Q: The target is a bacterial killer suppression protein, with this sequence: MKVTFKNVKLRKFCESKSSSKKLRARLADLIAAEFVQDLVYGKPHPLKGDRLGQFAVSLEGAERLVFEPSNAQIPYKEDGGIDWAKVTEVCIVFIGDYHD

The starting design is an 89-residue minibinder: GPREDPDSLPGRRLRSLAHAALKTDDPERRAEFFDRIEAALAEVGVSRGERDEVVKRMARASQAEIREELKRLLASVGFDFDPDAPLDQ

A model of the two together, with the target as the first chain:
């Protein structure tokens, strides 16, 4: 997929030589996948509540890689929810532990 | 042919599609994943003759046979595939 970053700080964090192996692997999985729904590693799942419309994959411990669709026209299902099976572009919006 | 790097983008894509094909119980959804696996094999230079044979074998395979077909297929293009690999952290 096409992968972008919400801000320069996130991009530099992900591109850092000190970035974790798991973060690098999850980023490579995003790049390799055609659609968000094709992701299999890291318990990929849509988020709810305050992060409705966003999607997560797990990193080390309770840390998550969080992203949202960035397609020019975001694909929606008939019920109004995002059609993750048709999302081909994503923007990374958060990395960290959001359970605390 | 396939890249020699098992962590290459084509290798990651094929492994993800293979896992997705094994996870679905819907034969129609599984057939869609097989079509996308065939397309991904074309990207890594698998000949049309070899892809046609793969499609024939997968179309006839039982659920039990699909696991072994996917293992053999990915190995034949240089990618290790463990259908029992943990998918969570």
């Amino acid at each position: 997929m096409k992968v972008t970053f919400k801000n320069v700080k996130l991009r530099k964090f992900c591109e850092s030589k000190s970035s974790s192996k798991k973060l690098r692997a999850r980023l490579a999985d995003l790049i390799a996948a055609e659609f968000v729904q094709d992701l299999v590693y890291g318990k990929p799942h849509p988020l709810k509540g305050d992060r409705l419309g966003q999607f997560a994959v797990s990193l080390e411990g309770a840390e998550r890689l969080v992203f949202e669709p960035s397609n020019a026209q975001i694909p929606y299902k008939e019920d109004g929810g995002i059609d993750w099976a048709k999302v081909t572009e994503v923007c990374i919006v958060f990395i960290g532990d959001y359970h605390d | 042919g396939p890249r020699e790097d098992p962590d290459s983008l084509p290798g990651r894509r094929l492994r993800s599609l293979a896992h997705a094909a094994l996870k679905t119980d819907d034969p129609e959804r599984r057939a869609e994943f097989f079509d996308r696996i065939e397309a991904a094999l074309a990207e890594v230079g698998v000949s049309r003759g070899e892809r046609d044979e793969v499609v024939k074998r997968m179309a006839r395979a039982s659920q039990a046979e699909i696991r072994e077909e996917l293992k053999r297929l990915l190995a034949s293009v240089g990618f290790d595939f463990d259908p029992d690999a943990p998918l969570d952290q």

Where does it sit?

A: All structures and binding effects here are computed, not measured. The target's site combines nonpolar residues (Ala28, Ile31, Ala32, Phe35, Val40), Tyr41 and acidic ones (Asp29, Glu34, Asp38). The binder meets it with two helices and its tail loop. From here on, residues are the binder's unless marked as the target's.

Q: What about leucine in place of Phe33, which grazes target Asp38 from helix 2?

A: It comes out ahead in the prediction and becomes the template, the design that further variants build on and are compared with. Leu33 also just grazes target Asp38, but Arg15 now rests against target Tyr41, so the benefit may be indirect.

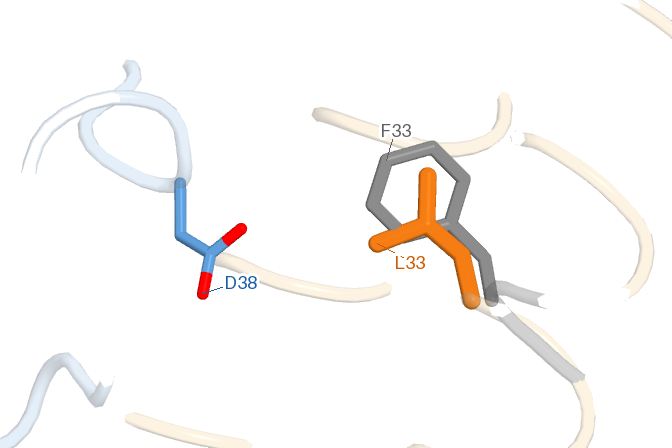
Leucine in place of Phe33 near target Asp38, with the old side chain gray, the new orange and target residues blue. Each close-up shows one of several predicted models, with close polar atoms joined by dashes; the description keeps to bonds found in a majority of the models.

Q: And leucine in place of Arg13, with methionine in place of Leu87? Arg13, in helix 1, hydrogen-bonds to target Ala32's backbone. Leu87, in the tail, lies against target Val40 and Tyr41 and shares a backbone hydrogen bond with target Gly42.

A: The calculation strongly disfavors the pair and finds no reliable binding position. Leucine cannot make arginine's side-chain hydrogen bond, but either substitution could be responsible.

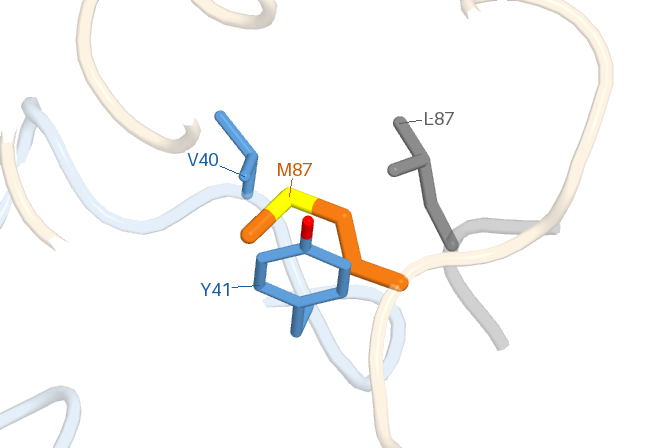
Methionine in place of Leu87, overlaid on the template's pose, near target Val40 and Tyr41.

Q: Glutamate in place of the terminal Gln89, whose backbone hydrogen-bonds to target Arg26?

A: It is predicted to be harmless but no help, so the template stays. The bond moves to target Lys22; a backbone contact probably depends little on the side chain.

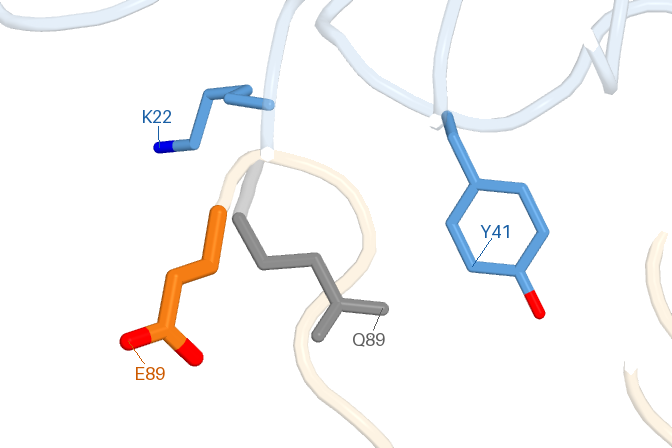
Glutamate in place of Gln89, with target Lys22 and Tyr41.

Q: Tryptophan in place of Arg13 and tyrosine in place of His19, helix 1's contacts with target Ala32 and Val40?

A: That variant falls far behind in the prediction, with no dependable placement. One or both of the bulkier rings may fit poorly.

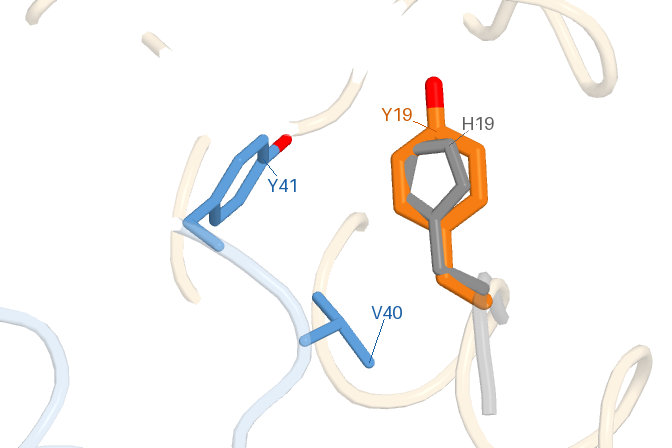
Tyrosine in place of His19, with target Val40 and Tyr41.

Q: Asparagine in place of Arg36? From helix 2, that arginine forms salt bridges with target Glu34 and Asp38 and leans on target Phe35.

A: The predicted effect is strongly negative, and the complex becomes uncertain. Short, neutral asparagine presumably cannot replace a long cation spanning two acids.

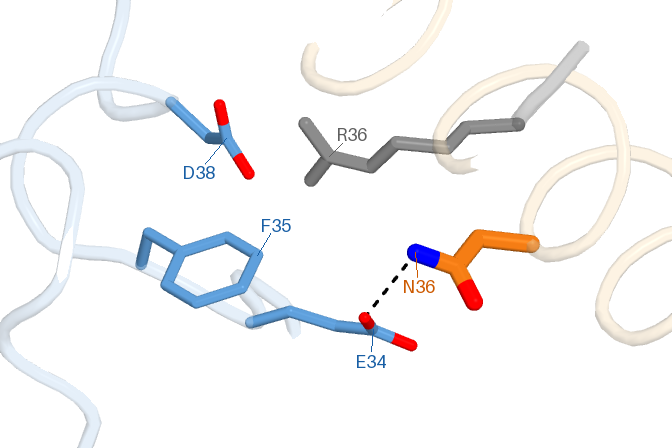
Asparagine in place of Arg36, with target Glu34, Phe35 and Asp38.

Q: Tryptophan in place of Leu9, which meets target Ile31 and Ala32 from helix 1, plus asparagine in place of Leu33, beside target Asp38?

A: Together they are predicted to be very harmful, leaving no clear arrangement. Tryptophan might crowd the nonpolar patch, or asparagine might unsettle helix 2.

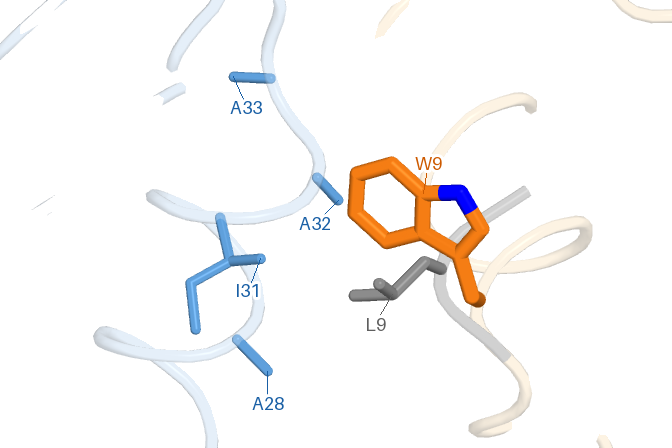
Tryptophan in place of Leu9, overlaid on the template's pose, near target Ala28, Ile31, Ala32 and Ala33.

Q: Glutamate in place of Arg13, at target Ala32, and alanine in place of Arg36, at target Glu34 and Asp38?

A: This is heavily disfavored by the calculation, which cannot place the binder reliably. Losing two positive charges and adding a negative one probably suits this acidic surface badly.

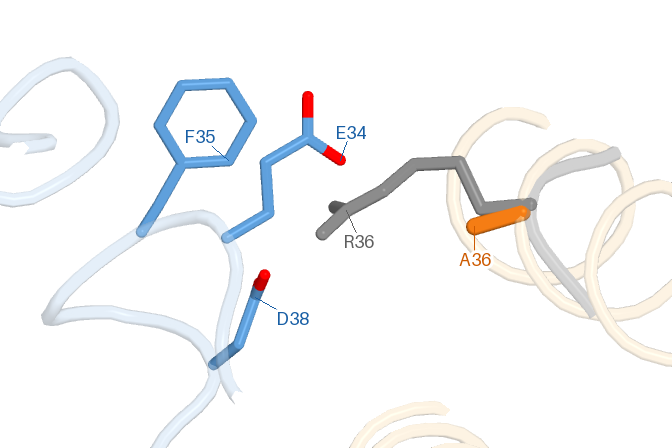
Alanine in place of Arg36, overlaid on the template's pose, near target Glu34, Phe35 and Asp38.

Q: Leucine in place of Glu4 and isoleucine in place of Phe79, loop residues with no lasting target contact?

A: The predicted effect is positive, and both join the template. Neither new residue settles against the target, and Arg15 loses its contact with target Tyr41, so the contacts don't explain the gain.

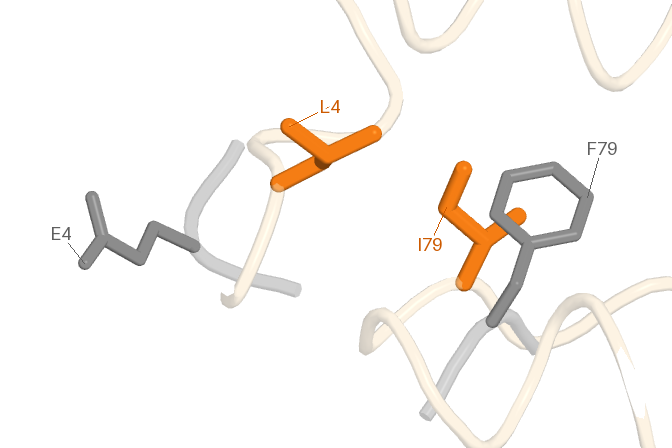
Leucine in place of Glu4 and isoleucine in place of Phe79, with no target residue close enough to draw.

Q: Tryptophan in place of Arg13, which touches and hydrogen-bonds to target Ala32, with lysine in place of Leu17, which brushes target Asp38 from helix 1?

A: The prediction puts this far behind, without a trustworthy structure. Tryptophan here is shared with an earlier poor variant, which casts suspicion on it, though neither isolates it.

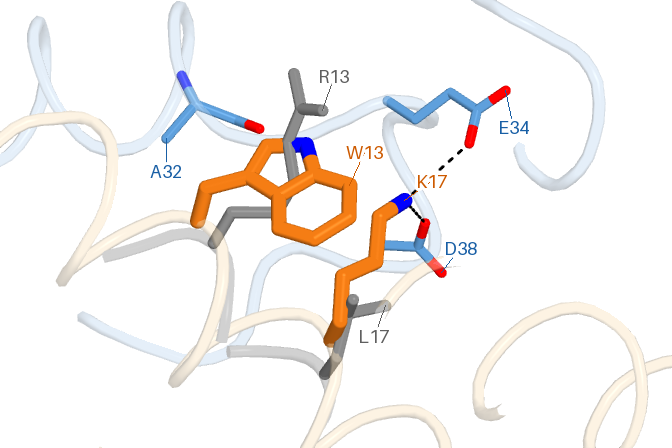
Tryptophan in place of Arg13 and lysine in place of Leu17, with target Ala32, Glu34 and Asp38.

Q: Glutamate in place of Asp88, a tail residue lying against target Lys43?

A: It is disfavored by the calculation. Both the charge and that contact persist, so the reason is unclear.

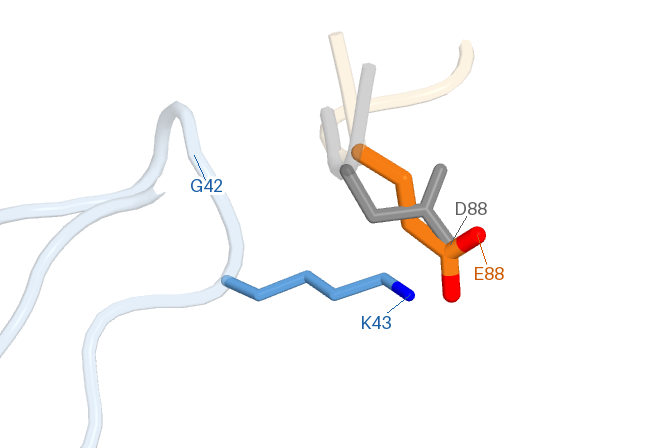
Glutamate in place of Asp88, with target Gly42 and Lys43.

Q: Lysine in place of Arg29 and glutamate in place of Arg36? Both helix 2 arginines pair with target Asp38, and Arg29 also touches target Gln37.

A: The predicted effect is severely negative, and no convincing complex forms. Lysine keeps its position's charge, so the likelier cause is glutamate facing the target's acids.

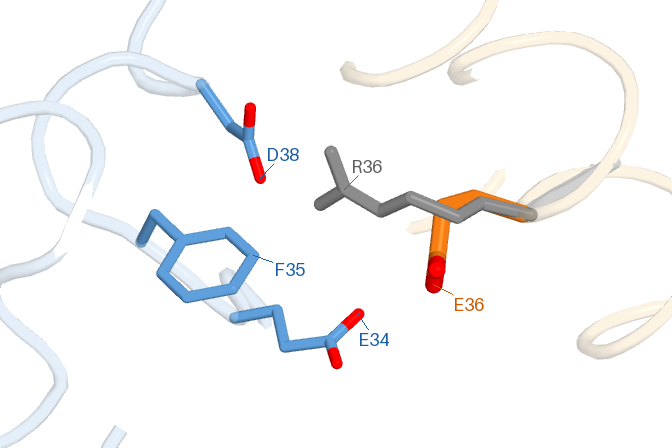
Glutamate in place of Arg36, overlaid on the template's pose, near target Glu34, Phe35 and Asp38.

Q: Aspartate in place of Ser16, which skims target Asp38, Val40 and Tyr41 from helix 1, and arginine in place of His19, on target Val40?

A: They come out far behind in the prediction, with the binder's position unresolved. Aspartate may repel nearby target acids, or arginine may sit poorly on the valine.

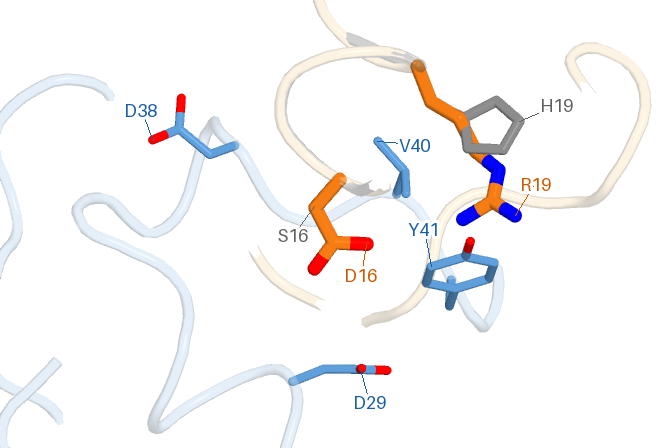
Aspartate in place of Ser16 and arginine in place of His19, overlaid on the template's pose, near target Asp29, Asp38, Val40 and Tyr41.

Q: What about just alanine in place of Arg13, the partner of target Ala32?

A: It is predicted to be harmful. Ala13 hardly reaches that residue, Leu9 leaves target Ile31 and Ala32, and Arg12 leaves target Ala28. Arg12 gains packing against target Asp29 and Tyr41, and Ala20 against target Asp38, apparently without compensating. Arg13 may help position helix 1.

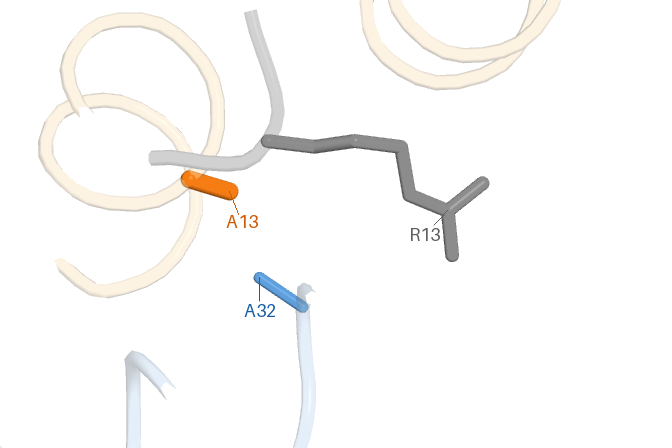
Alanine in place of Arg13, with target Ala32.

Q: Methionine in place of Arg12, which touches target Ala28 and forms a salt bridge with target Asp29, plus glycine in place of Leu17, near target Asp38?

A: The calculation strongly disfavors them and yields no firm placement. Methionine cannot form the salt bridge, and glycine tends to loosen helices; either could matter.

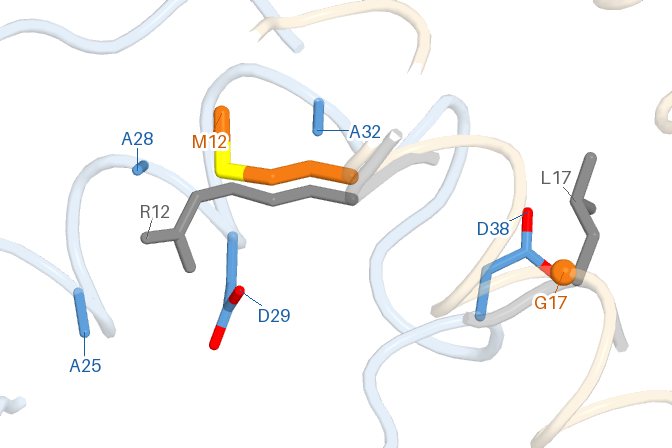
Methionine in place of Arg12 and glycine in place of Leu17, with target Ala25, Ala28, Asp29, Ala32 and Asp38.

Q: Alanine in place of Arg36 on its own, at target Glu34, Phe35 and Asp38?

A: That is predicted to be very harmful, leaving the interface undefined. A methyl group is unlikely to clash, which points to the loss of arginine's interactions.

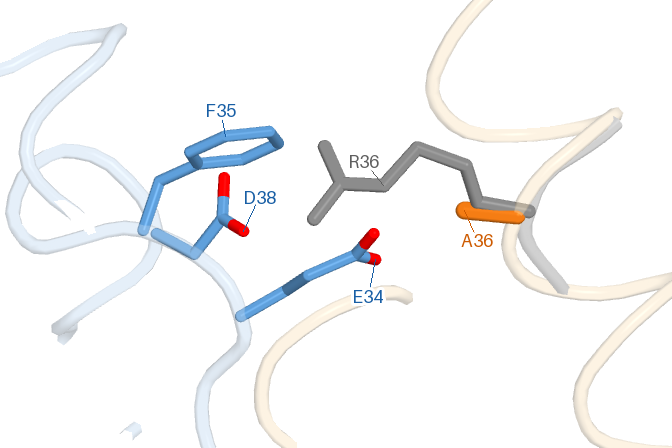
Alanine in place of Arg36, overlaid on the template's pose, near target Glu34, Phe35 and Asp38.

Q: And asparagine in place of Arg36, facing those same residues in the current template?

A: Again it lands far behind in the prediction, with no reliable complex. Polarity seems insufficient without reach and charge.

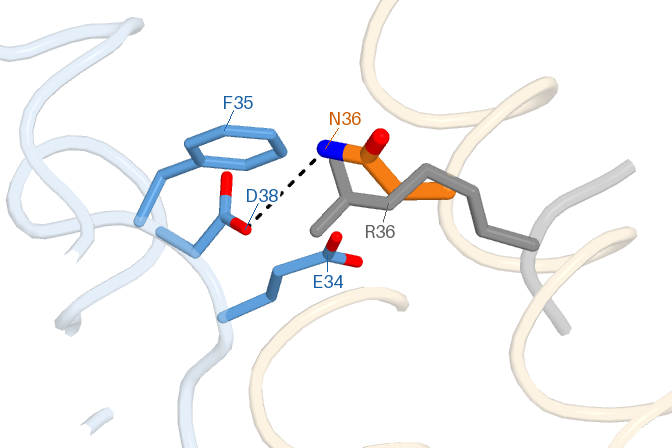
Asparagine in place of Arg36, with target Glu34, Phe35 and Asp38.

Q: Arginine in place of Ala31 in helix 2, and leucine in place of Glu53 in a loop? Neither original consistently touches the target.

A: The pair is favored by the calculation and enters the template. Both stay off the interface, while Arg13 trades its hydrogen bond to target Ala32 for a salt bridge with target Glu34. The added net positive charge may suit the acidic site, but neither substitution can be credited alone.

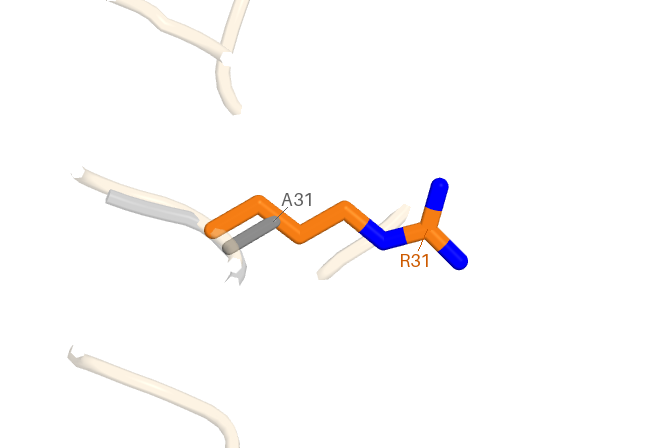
Arginine in place of Ala31, with no target residue close enough to draw.

Q: Leucine in place of Ser16, with its faint contacts to target Asp38, Val40 and Tyr41?

A: It comes out about level in the prediction, so serine stays. Leu16 nestles against target Asp29, Ala32, Ala33 and Tyr41. Arg12 gains contact with target Ala32 but loses a hydrogen bond to target Ala25, and Arg13 reverses its trade. The gains and losses may cancel.

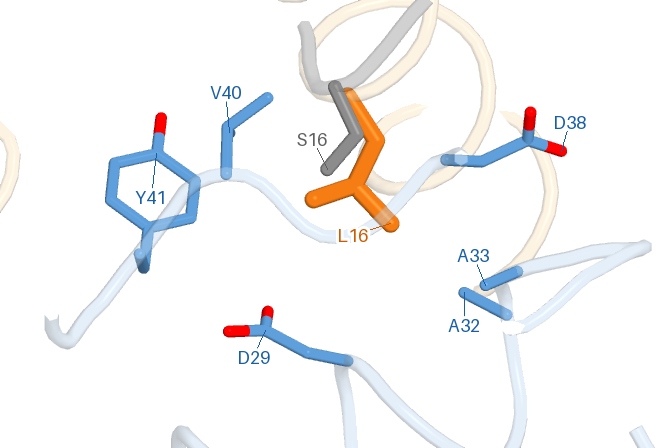
Leucine in place of Ser16, with target Asp29, Ala32, Ala33, Asp38, Val40 and Tyr41.

Q: Which design ranks best overall?

A: This one: GPRLDPDSLPGRRLRSLAHAALKTDDPERRRELFDRIEAALAEVGVSRGERDLVVKRMARASQAEIREELKRLLASVGIDFDPDAPLDQ

It carries Leu4, Arg31, Leu33, Leu53 and Ile79, and comes out far ahead of the start in the prediction, with a confidently modelled interface.

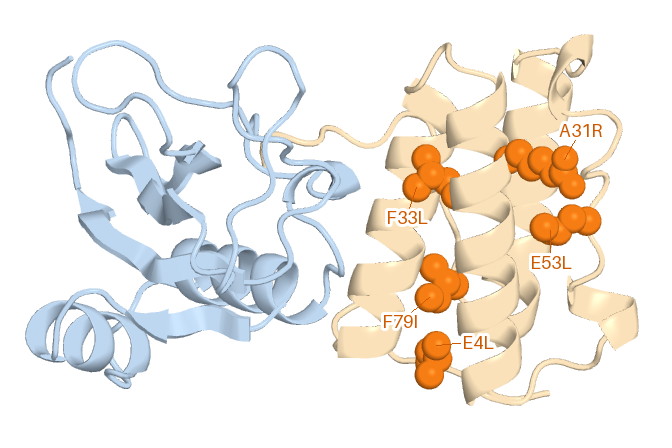
The final complex, with the target pale blue, the binder pale orange and side chains that differ from the start as orange spheres.

Q: So what does this target want from a binder?

A: The predictions favor long, positive side chains facing its acids. The evidence is clearest for Arg36, at target Glu34 and Asp38, followed by Arg13, at target Ala32 and Glu34. Arg12 and Arg29 pair with target Asp29 and Asp38 respectively, though no variant isolates them.

Around these, the modelled interface keeps moderately sized packing residues: Leu9 on target Ala28, Ile31 and Ala32, His19 on target Val40, and Leu87 on target Val40 and Tyr41, with Arg15 hydrogen-bonding to that tyrosine.

The predictions argue against shortening Arg36 or Arg13 and against lengthening Asp88. Paired substitutions also suggest avoiding acids opposite the target's acids, and bulky rings at binder positions 9, 13 and 19. The favored substitutions lie at the edge of the interface or outside it, leaving its arginines and packing residues in place.